# A helical minibinder against a bacterial DUF6678 protein

The surface that the binder covers on this bacterial DUF6678 family protein is made mostly of loops, joined by a stretch of strand and the end of a helix. It mixes aromatic rings with arginines and exposed backbone. The 93-residue binder meets it chiefly with its second and third helices. Nothing here has been measured: all structures and binding effects are computational predictions.

Target sequence: MTPSDLPNAKSTPRNPFVSYNSDEREKLRRIISERGLIGLANDTKWDEFINAIRSRTDWRPSYRFKCIDGPISDWDVGWFYHLPFPFLSVEWFDIGYLQKLRVHRLPPQEKIIDHSEWLIPLLEQVGMDYHVGADLIRIFGYSPRSFEMFDQ

Starting binder: SKHKKKLKKLMKEVKKLKKKQIKLLEEHDIEEDDNIENALDSEEEAMEHAEKILDSDKPELFIEDLENFKQLRENVIKYVEEVAKEKEEEEEQ

Structure prediction before any mutation:
């Protein structure tokens, strides 16, 4: 059973110095029940998506998220050590899909690269529930879907 | 061990690539842009974690991470080299 003997980082933080426990998960499950939330993404879907992004060596999007207990993160680019594990806590997760490049030619210009062309197929392949806005994609961890702060 | 040696080698390679990039930017007076700055943000953090785990019984935990950052920095250097070439061509005119 060779493949099943390998370490699997799907639901495990990459930072080995950070851990979380069953008490935190139980608190999160109580919040889910109290708010009447229905899960739209399981740990397998989140891990598949995150691993696909981690595998890119050309560009990775910025992200922000909202936790089911209320906090909303700032925009971040740390796909290895800053992600909000456990993703059970994630109500919605935004990704910025536009890349701004400065073109170093005369006259100076800015170029926008639209990464939705590969991000949307990835989200479809994983089976995420998402909505595409003007400059971000929102991935929903739970129903009812929230569109707070969406078109900003 | 085998994983410890590989992790050390990767750490050295990433440091070398970082020095190469800085030198290219300075030699050609190229400003860093968001593509250069944001792509490498987690690399410093990965190097710090690798140093802490290097003498542990599980150095392999960061090998894949450092291989990824090595490749990312190689791609950024390729981009910087393209920018430098374009800048030199403009200055020759």
């Amino acid at each position: 059973m060779t493949p099943s003997d390998l370490p699997n980082a799907k639901s495990t933080p990459r930072n080995p110095f950070v851990s979380y426990n069953s008490d935190e998960r139980e608190k999160l499950r109580r919040i889910i029940s109290e708010r009447g939330l229905i899960g739209l993404a399981n740990d397998t879907k989140w891990d598949e998506f995150i691993n696909a992004i981690r595998s890119r060596t050309d560009w990775r999007p910025s992200y922000r998220f909202k936790c089911i207990d209320g906090p909303i993160s700032d925009w971040d680019v740390g796909w290895f050590y800053h992600l909000p594990f456990p993703f059970l806590s994630v109500e919605w997760f935004d990704i910025g899909y536009l890349q701004k490049l400065r073109v170093h030619r005369l006259p100076p210009q800015e170029k926008i690269i639209d990464h939705s062309e590969w991000l949307i197929p990835l989200l479809e392949q994983v089976g995420m529930d998402y909505h595409v806005g003007a400059d971000l994609i929102r991935i929903f961890g739970y129903s009812p879907r929230s569109f707070e702060m969406f078109d900003q | 061990s085998k994983h410890k040696k590989k992790l050390k080698k990767l750490m050295k390679e990433v440091k070398k690539l970082k020095k190469k990039q800085i030198k290219l930017l300075e030699e050609h007076d190229i400003e860093e842009d968001d593509n250069i700055e944001n792509a490498l943000d987690s690399e410093e953090e990965a190097m710090e974690h690798a140093e802490k785990i290097l003498d542990s019984d599980k150095p392999e935990l960061f090998i894949e991470d450092l291989e990824n950052f090595k490749q990312l920095r190689e791609n950024v250097i390729k981009y910087v080299e393209e920018v430098a070439k374009e800048k030199e061509e403009e200055e020759e005119q």

Each step alters the parent, meaning the best design up to that point, and is compared with it.

## Step 1. E31D+F62M+E64R+N68R

With E31D+F62M+E64R+N68R included, the binder is predicted to underperform the parent. In the parent, binder Glu31 forms a salt bridge with target Arg102, and binder Phe62 lies against target Pro16 and Tyr81. Binder Glu64 grazes target Arg14, while binder Asn68 hydrogen-bonds to target Arg60 and the Arg54 backbone. The variant has no reliable pose. Two new arginines near the target's own may be repelled, but the four substitutions cannot be separated.

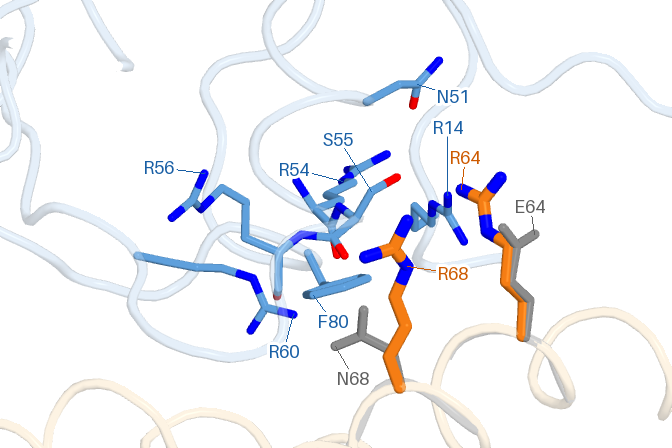
N68R and E64R laid onto the parent's pose near target Arg14, Arg54 and Arg60, with old side chains gray, new ones orange and target residues blue. Only one of the repeated predictions is pictured each time, with dashes for its possible hydrogen bonds; a bond that most other predictions lack is treated as absent in the text.

## Step 2. N68G

Were the binder to take on N68G, the predicted result would be weaker binding. Glycine lacks the amide that reaches target Arg54 and Arg60, and it tends to destabilize helices such as this one, the third. Either effect could explain why the variant finds no settled placement. The binder keeps Asn68.

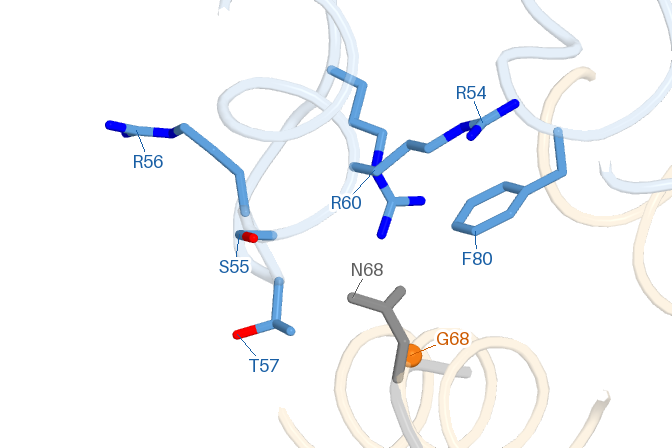
N68G laid onto the parent's pose, near target Arg54, Thr57 and Arg60.

## Step 3. E90I

Compared with the parent, the E90I variant is predicted to bind about equally well. Binder Glu90, late in helix 3, rests on target Arg105 and hydrogen-bonds to the Leu106 backbone, whereas isoleucine only brushes Leu106. Target His104 meanwhile exchanges contact with binder Val83 for contact with binder Glu31. The glutamate's interactions appear dispensable, but the substitution offers no advantage and is not adopted.

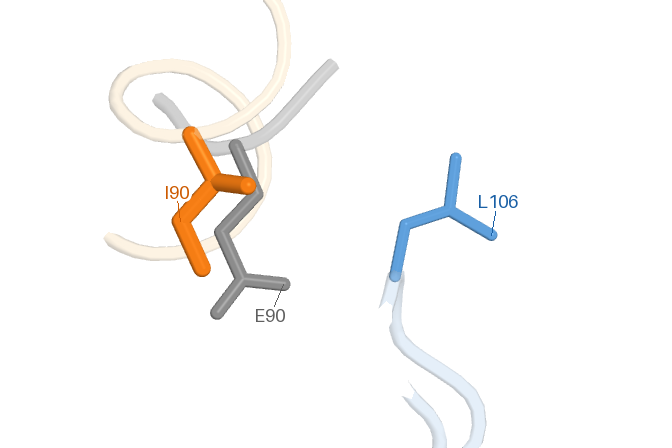
E90I beside target Leu106, with the old binder laid onto the new pose.

## Step 4. E45F+K52L+F69L+E86Q

As long as it carries E45F+K52L+F69L+E86Q, the binder is expected to fall short of the parent. In the parent, binder Glu45 lies against target Tyr81 and His82, hydrogen-bonding to the latter, and binder Lys52 skims target Phe17. Binder Phe69 contacts target Phe80, and binder Glu86 pairs with target Arg105. The variant removes a hydrogen-bonding carboxylate, an aromatic pairing and a salt bridge together, and which loss leaves it without a dependable pose is unresolved.

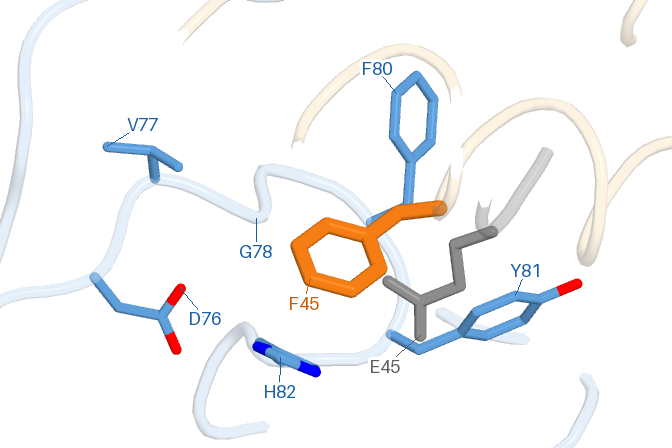
E45F with target Gly78, Phe80, Tyr81 and His82.

## Step 5. H49F

Were the binder to adopt H49F, the predicted result would be a large improvement in binding. Binder His49, in helix 2, contacts target Phe17 and Tyr81. Phenylalanine keeps both and adds Phe80. Its larger, nonpolar ring probably suits this aromatic cluster better than an imidazole, whose nitrogens are costly to bury without partners.

The pose also shifts. Binder Glu45 gives up a hydrogen bond to target His82 but gains one to the Phe80 backbone, along with contact at Gly78. Binder Ser42 reaches target Val77, while binder Ala46 and Phe62 leave target Tyr81. The H49F design becomes the parent.

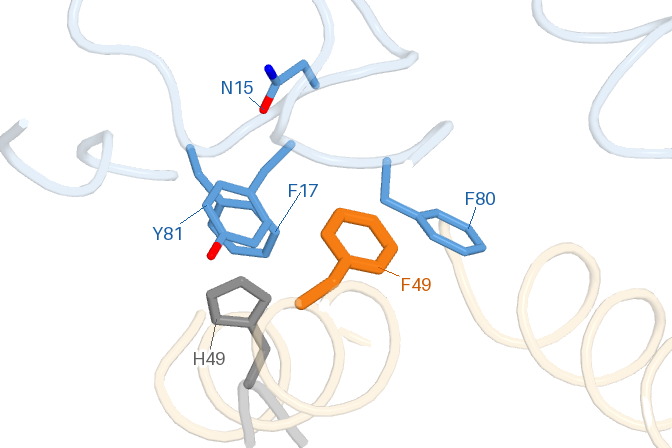
H49F among target Asn15, Phe17, Phe80 and Tyr81.

## Step 6. K52I

Set against the new parent, the K52I variant is predicted to bind far more weakly. Binder Lys52 now lies along target Phe17 and Tyr81, and with isoleucine no trustworthy pose emerges. Lysine can lay its long hydrocarbon stem on aromatic rings while its charge stays in water. A shorter, branched side chain may be unable to do the same job, however hydrophobic it is.

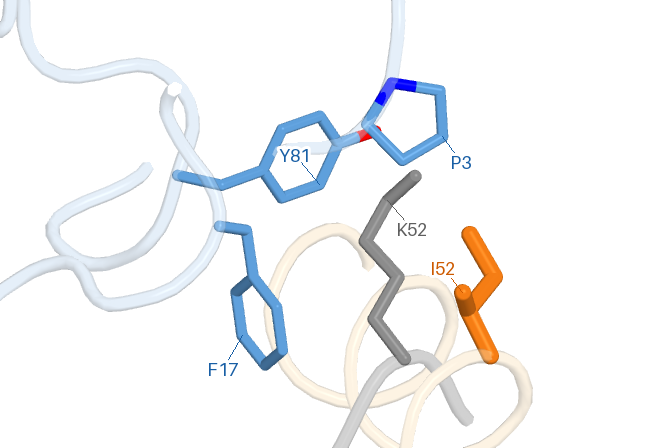
K52I laid onto the parent's pose, near target Pro3, Phe17 and Tyr81.

## Step 7. A39V+D65E+V83D+K87L

With A39V+D65E+V83D+K87L in place, the binder is expected to trail the parent by a wide margin. Binder Ala39 has no persistent target contact, but binder Asp65 forms salt bridges with target Arg14 and Arg54. Binder Val83 rests on target His104, which binder Lys87 just reaches. Lengthening the acid at 65 may spoil its geometry, and aspartate at 83 replaces a nonpolar contact with a charge. The variant's placement is too uncertain to distinguish these possibilities.

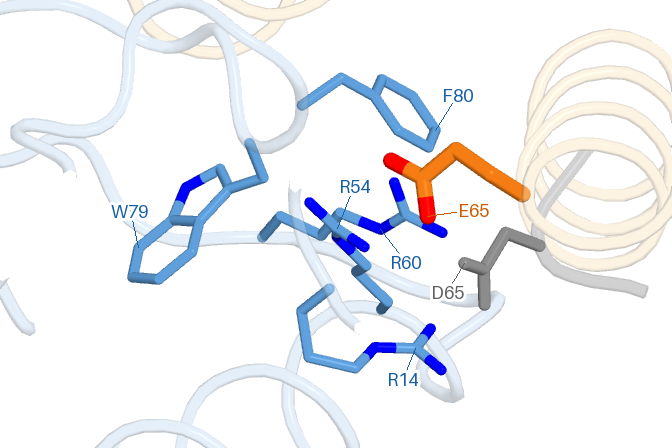
D65E laid onto the parent's pose, near target Arg14, Arg54 and Arg60.

## Step 8. Y79L

Were the binder to take on Y79L, a large loss of binding would be predicted. Binder Tyr79, in helix 3, sits against target Leu101, and leucine retains that contact while adding Ile113. The pose moves, however. Binder loop residues Asp29 and Glu31 gain backbone hydrogen bonds to target His104 and Arg102, respectively, while binder Asn35, Ser42 and Glu45 lose contact with target Leu101, Val77 and Gly78. The local contacts do not explain the loss, though the tyrosine ring may help keep helix 2 seated indirectly.

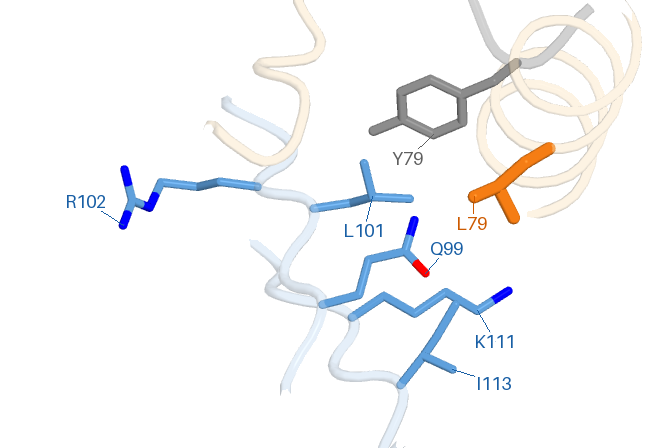
Y79L with target Leu101, Arg102 and Ile113.

## Step 9. F49W+K52R+I53Y+E90S

The F49W+K52R+I53Y+E90S variant is predicted to bind much less well than the parent. In a shifted pose, binder Trp49 contacts target Pro16 and Phe17 but misses Phe80 and Tyr81. Binder Arg52 and Tyr53 make no lasting target contact, although both predecessors touched target Phe17. Binder Ser90 keeps target Arg105 but loses Leu106, and the salt bridge from binder Glu31 to target Arg102 disappears. Three neighboring side chains grow at once, so crowding at the aromatic cluster is plausible, but no single substitution can be blamed.

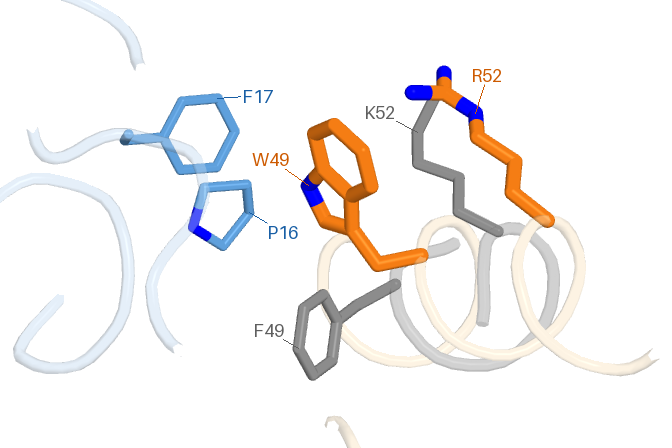
F49W and K52R near target Pro16 and Phe17, with the old binder laid onto the new pose.

## Step 10. D41N+A46G+D65N+L72K

As long as D41N+A46G+D65N+L72K is included, the binder is predicted to fall far behind the parent. Binder Asp41 only grazes target Val77, but the other positions are more engaged. Glycine removes the methyl group that binder Ala46 sets against target Phe80, and asparagine at 65 removes the charge facing target Arg14 and Arg54. Lysine puts a positive charge where binder Leu72 meets target Thr57 and Arg60. Any of these could contribute to the absence of a reliable pose.

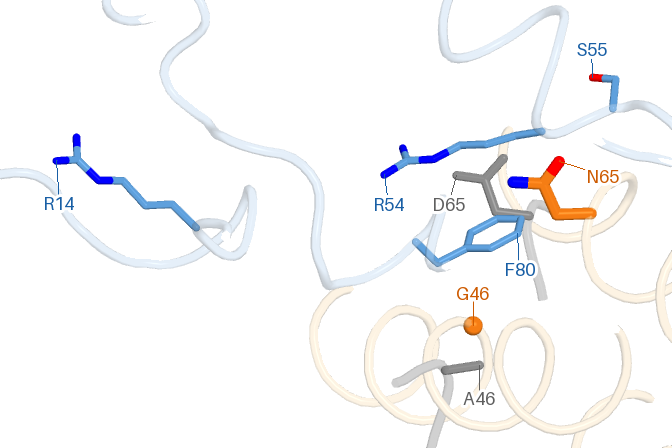
D65N and A46G with target Arg14, Arg54 and Phe80.

## Step 11. L72Q

Were the binder to carry L72Q alone, the expected result would be much weaker binding. Glutamine preserves leucine's contact with target Thr57 and replaces the packing against Arg60 with a hydrogen bond. Elsewhere, binder Phe49 and Leu61 gain target Asn15 and Pro16, while binder Ala46 and Phe62 lose target Phe80 and Arg14. Leucine's nonpolar shape seems to be worth more here than a hydrogen bond that must compete with water.

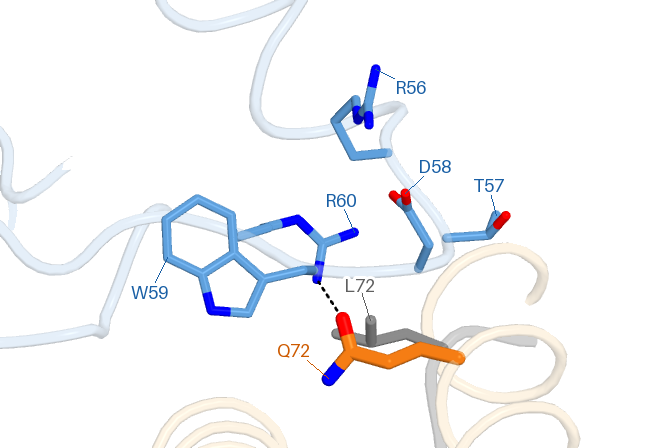
L72Q against the target loop from Arg56 to Arg60.

## Step 12. F49I+D57Q+D65N+Q71M

Measured against the parent only by computation, the F49I+D57Q+D65N+Q71M variant is predicted to bind far worse, and it has no convincing pose. Isoleucine takes away the ring that binder Phe49 sets among target Phe17, Phe80 and Tyr81, and binder position 65 again loses its charge. Binder Gln71 contacts target Thr57 in the parent, while binder Asp57, in a loop, has no regular partner. The first two changes are the likelier causes, though neither is isolated.

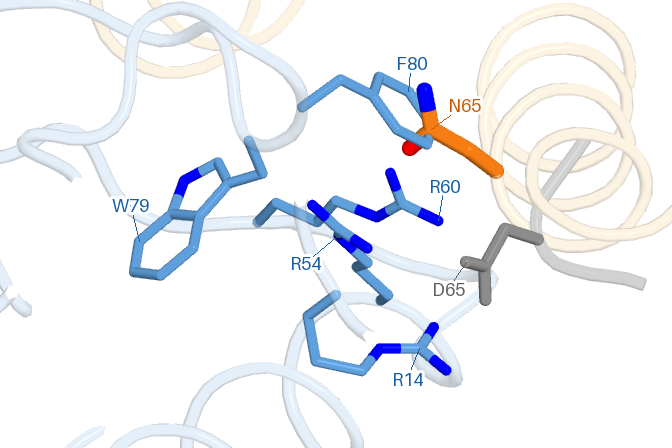
D65N laid onto the parent's pose, near target Arg14, Arg54 and Phe80.

## Step 13. E45N

With E45N included, the binder is predicted to underperform the parent severely. Binder Glu45 lies against target Gly78 and the run of Phe80, Tyr81 and His82, hydrogen-bonding to the backbone of all three aromatic residues. Asparagine holds only His82. The pose shifts, with binder Asp29 and Ile30 gaining target His104 and Leu101 as binder Asn38 and Ser42 leave target Val77. A carboxylate can accept several hydrogen bonds from backbone NH groups, and the shorter, neutral amide probably lacks both the reach and the charge for this.

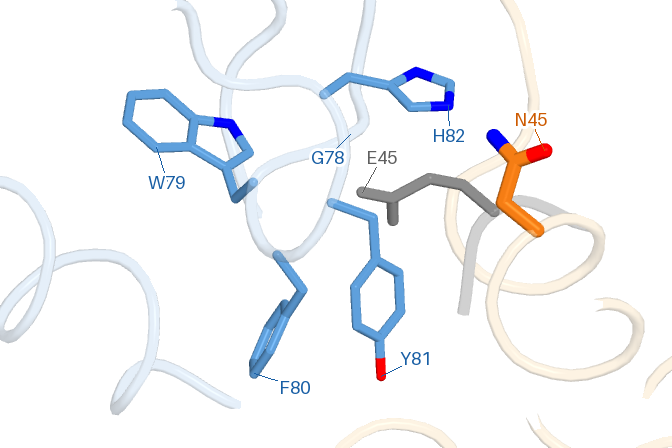
E45N beside target Gly78, Phe80, Tyr81 and His82.

## Step 14. E37S+E48N+E67K+V83I

Were the binder to take on E37S+E48N+E67K+V83I, the predicted result would be an improvement in binding. Binder positions 37 and 67 have no steady contact before or after. Binder Asn48 lies against and hydrogen-bonds to target Tyr81, as the glutamate did, and binder Ile83 lightly touches target Arg102 and His104, where valine rested on His104.

Target Arg102 transfers its salt bridge from binder Glu31 to Asp33, while Glu31 holds it through a backbone hydrogen bond. Binder Ile53 gains target Pro16, and binder Asn35 and Ser42 lose packing against target Leu101 and Val77. These exchanges do not clearly explain the gain or single out a substitution. All four are carried forward in the new parent.

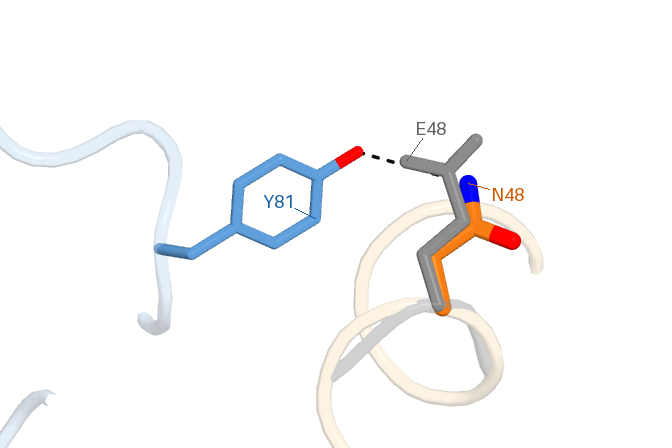
E48N beside target Tyr81.

## Step 15. N35V+S42R+L72V+Q93V

Compared with this parent, the N35V+S42R+L72V+Q93V variant is predicted to bind far more weakly, with no well-defined pose. Valine cannot reproduce the hydrogen bonds from binder Asn35 to target Gln99 and the Lys100 backbone. At binder position 72, it shortens a leucine that spans target Thr57, Asp58, Trp59 and Arg60. Binder Ser42 and Gln93 only skim target Val77 and Leu106, although arginine at 42 adds considerable bulk. The individual effects remain unknown, and the parent stands.

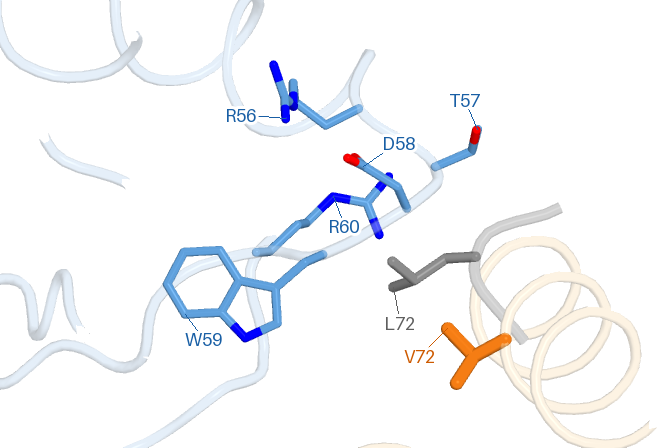
L72V against the target loop from Arg56 to Arg60.

## What the target asks of a binder

The best design is that of step 14, carrying H49F+E37S+E48N+E67K+V83I. It is predicted to bind far better than the starting design, and its interface is modelled with confidence.

Final binder: SKHKKKLKKLMKEVKKLKKKQIKLLEEHDIEEDDNISNALDSEEEAMNFAEKILDSDKPELFIEDLKNFKQLRENVIKYVEEIAKEKEEEEEQ

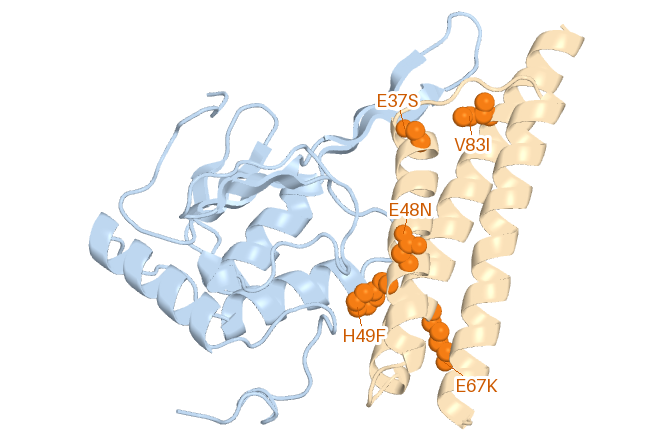
The final complex, with the target pale blue, the binder pale orange and side chains that differ from the start as orange spheres.

The predictions favor a binder anchored on the target's aromatic loops. Phenylalanine at binder position 49 finally contacts target Asn15, Pro16, Phe80 and Tyr81. Beside it, binder position 45 calls for glutamate to grip the target backbone from Phe80 to His82, and position 52 for a long, flexible lysine against target Phe17.

On binder helix 3, the predictions favor leucine at 72 and asparagine at 68 against the target's Thr57 loop, and tyrosine at 79 against target Leu101 and the Arg102 backbone. Binder Asp65, paired with target Arg54, and Asn35, bonded to target Gln99 and Lys100, also look worth keeping, although they are altered only alongside other positions. Binder position 90 tolerates isoleucine.

The changes to avoid, by these predictions, are a shorter neutral residue at binder position 45, a branched one at 52, glycine at 68, a polar residue at 72 and loss of the ring at 79. Neither added hydrophobicity nor an extra hydrogen bond is enough to improve predicted binding when the side chain's shape does not suit the site.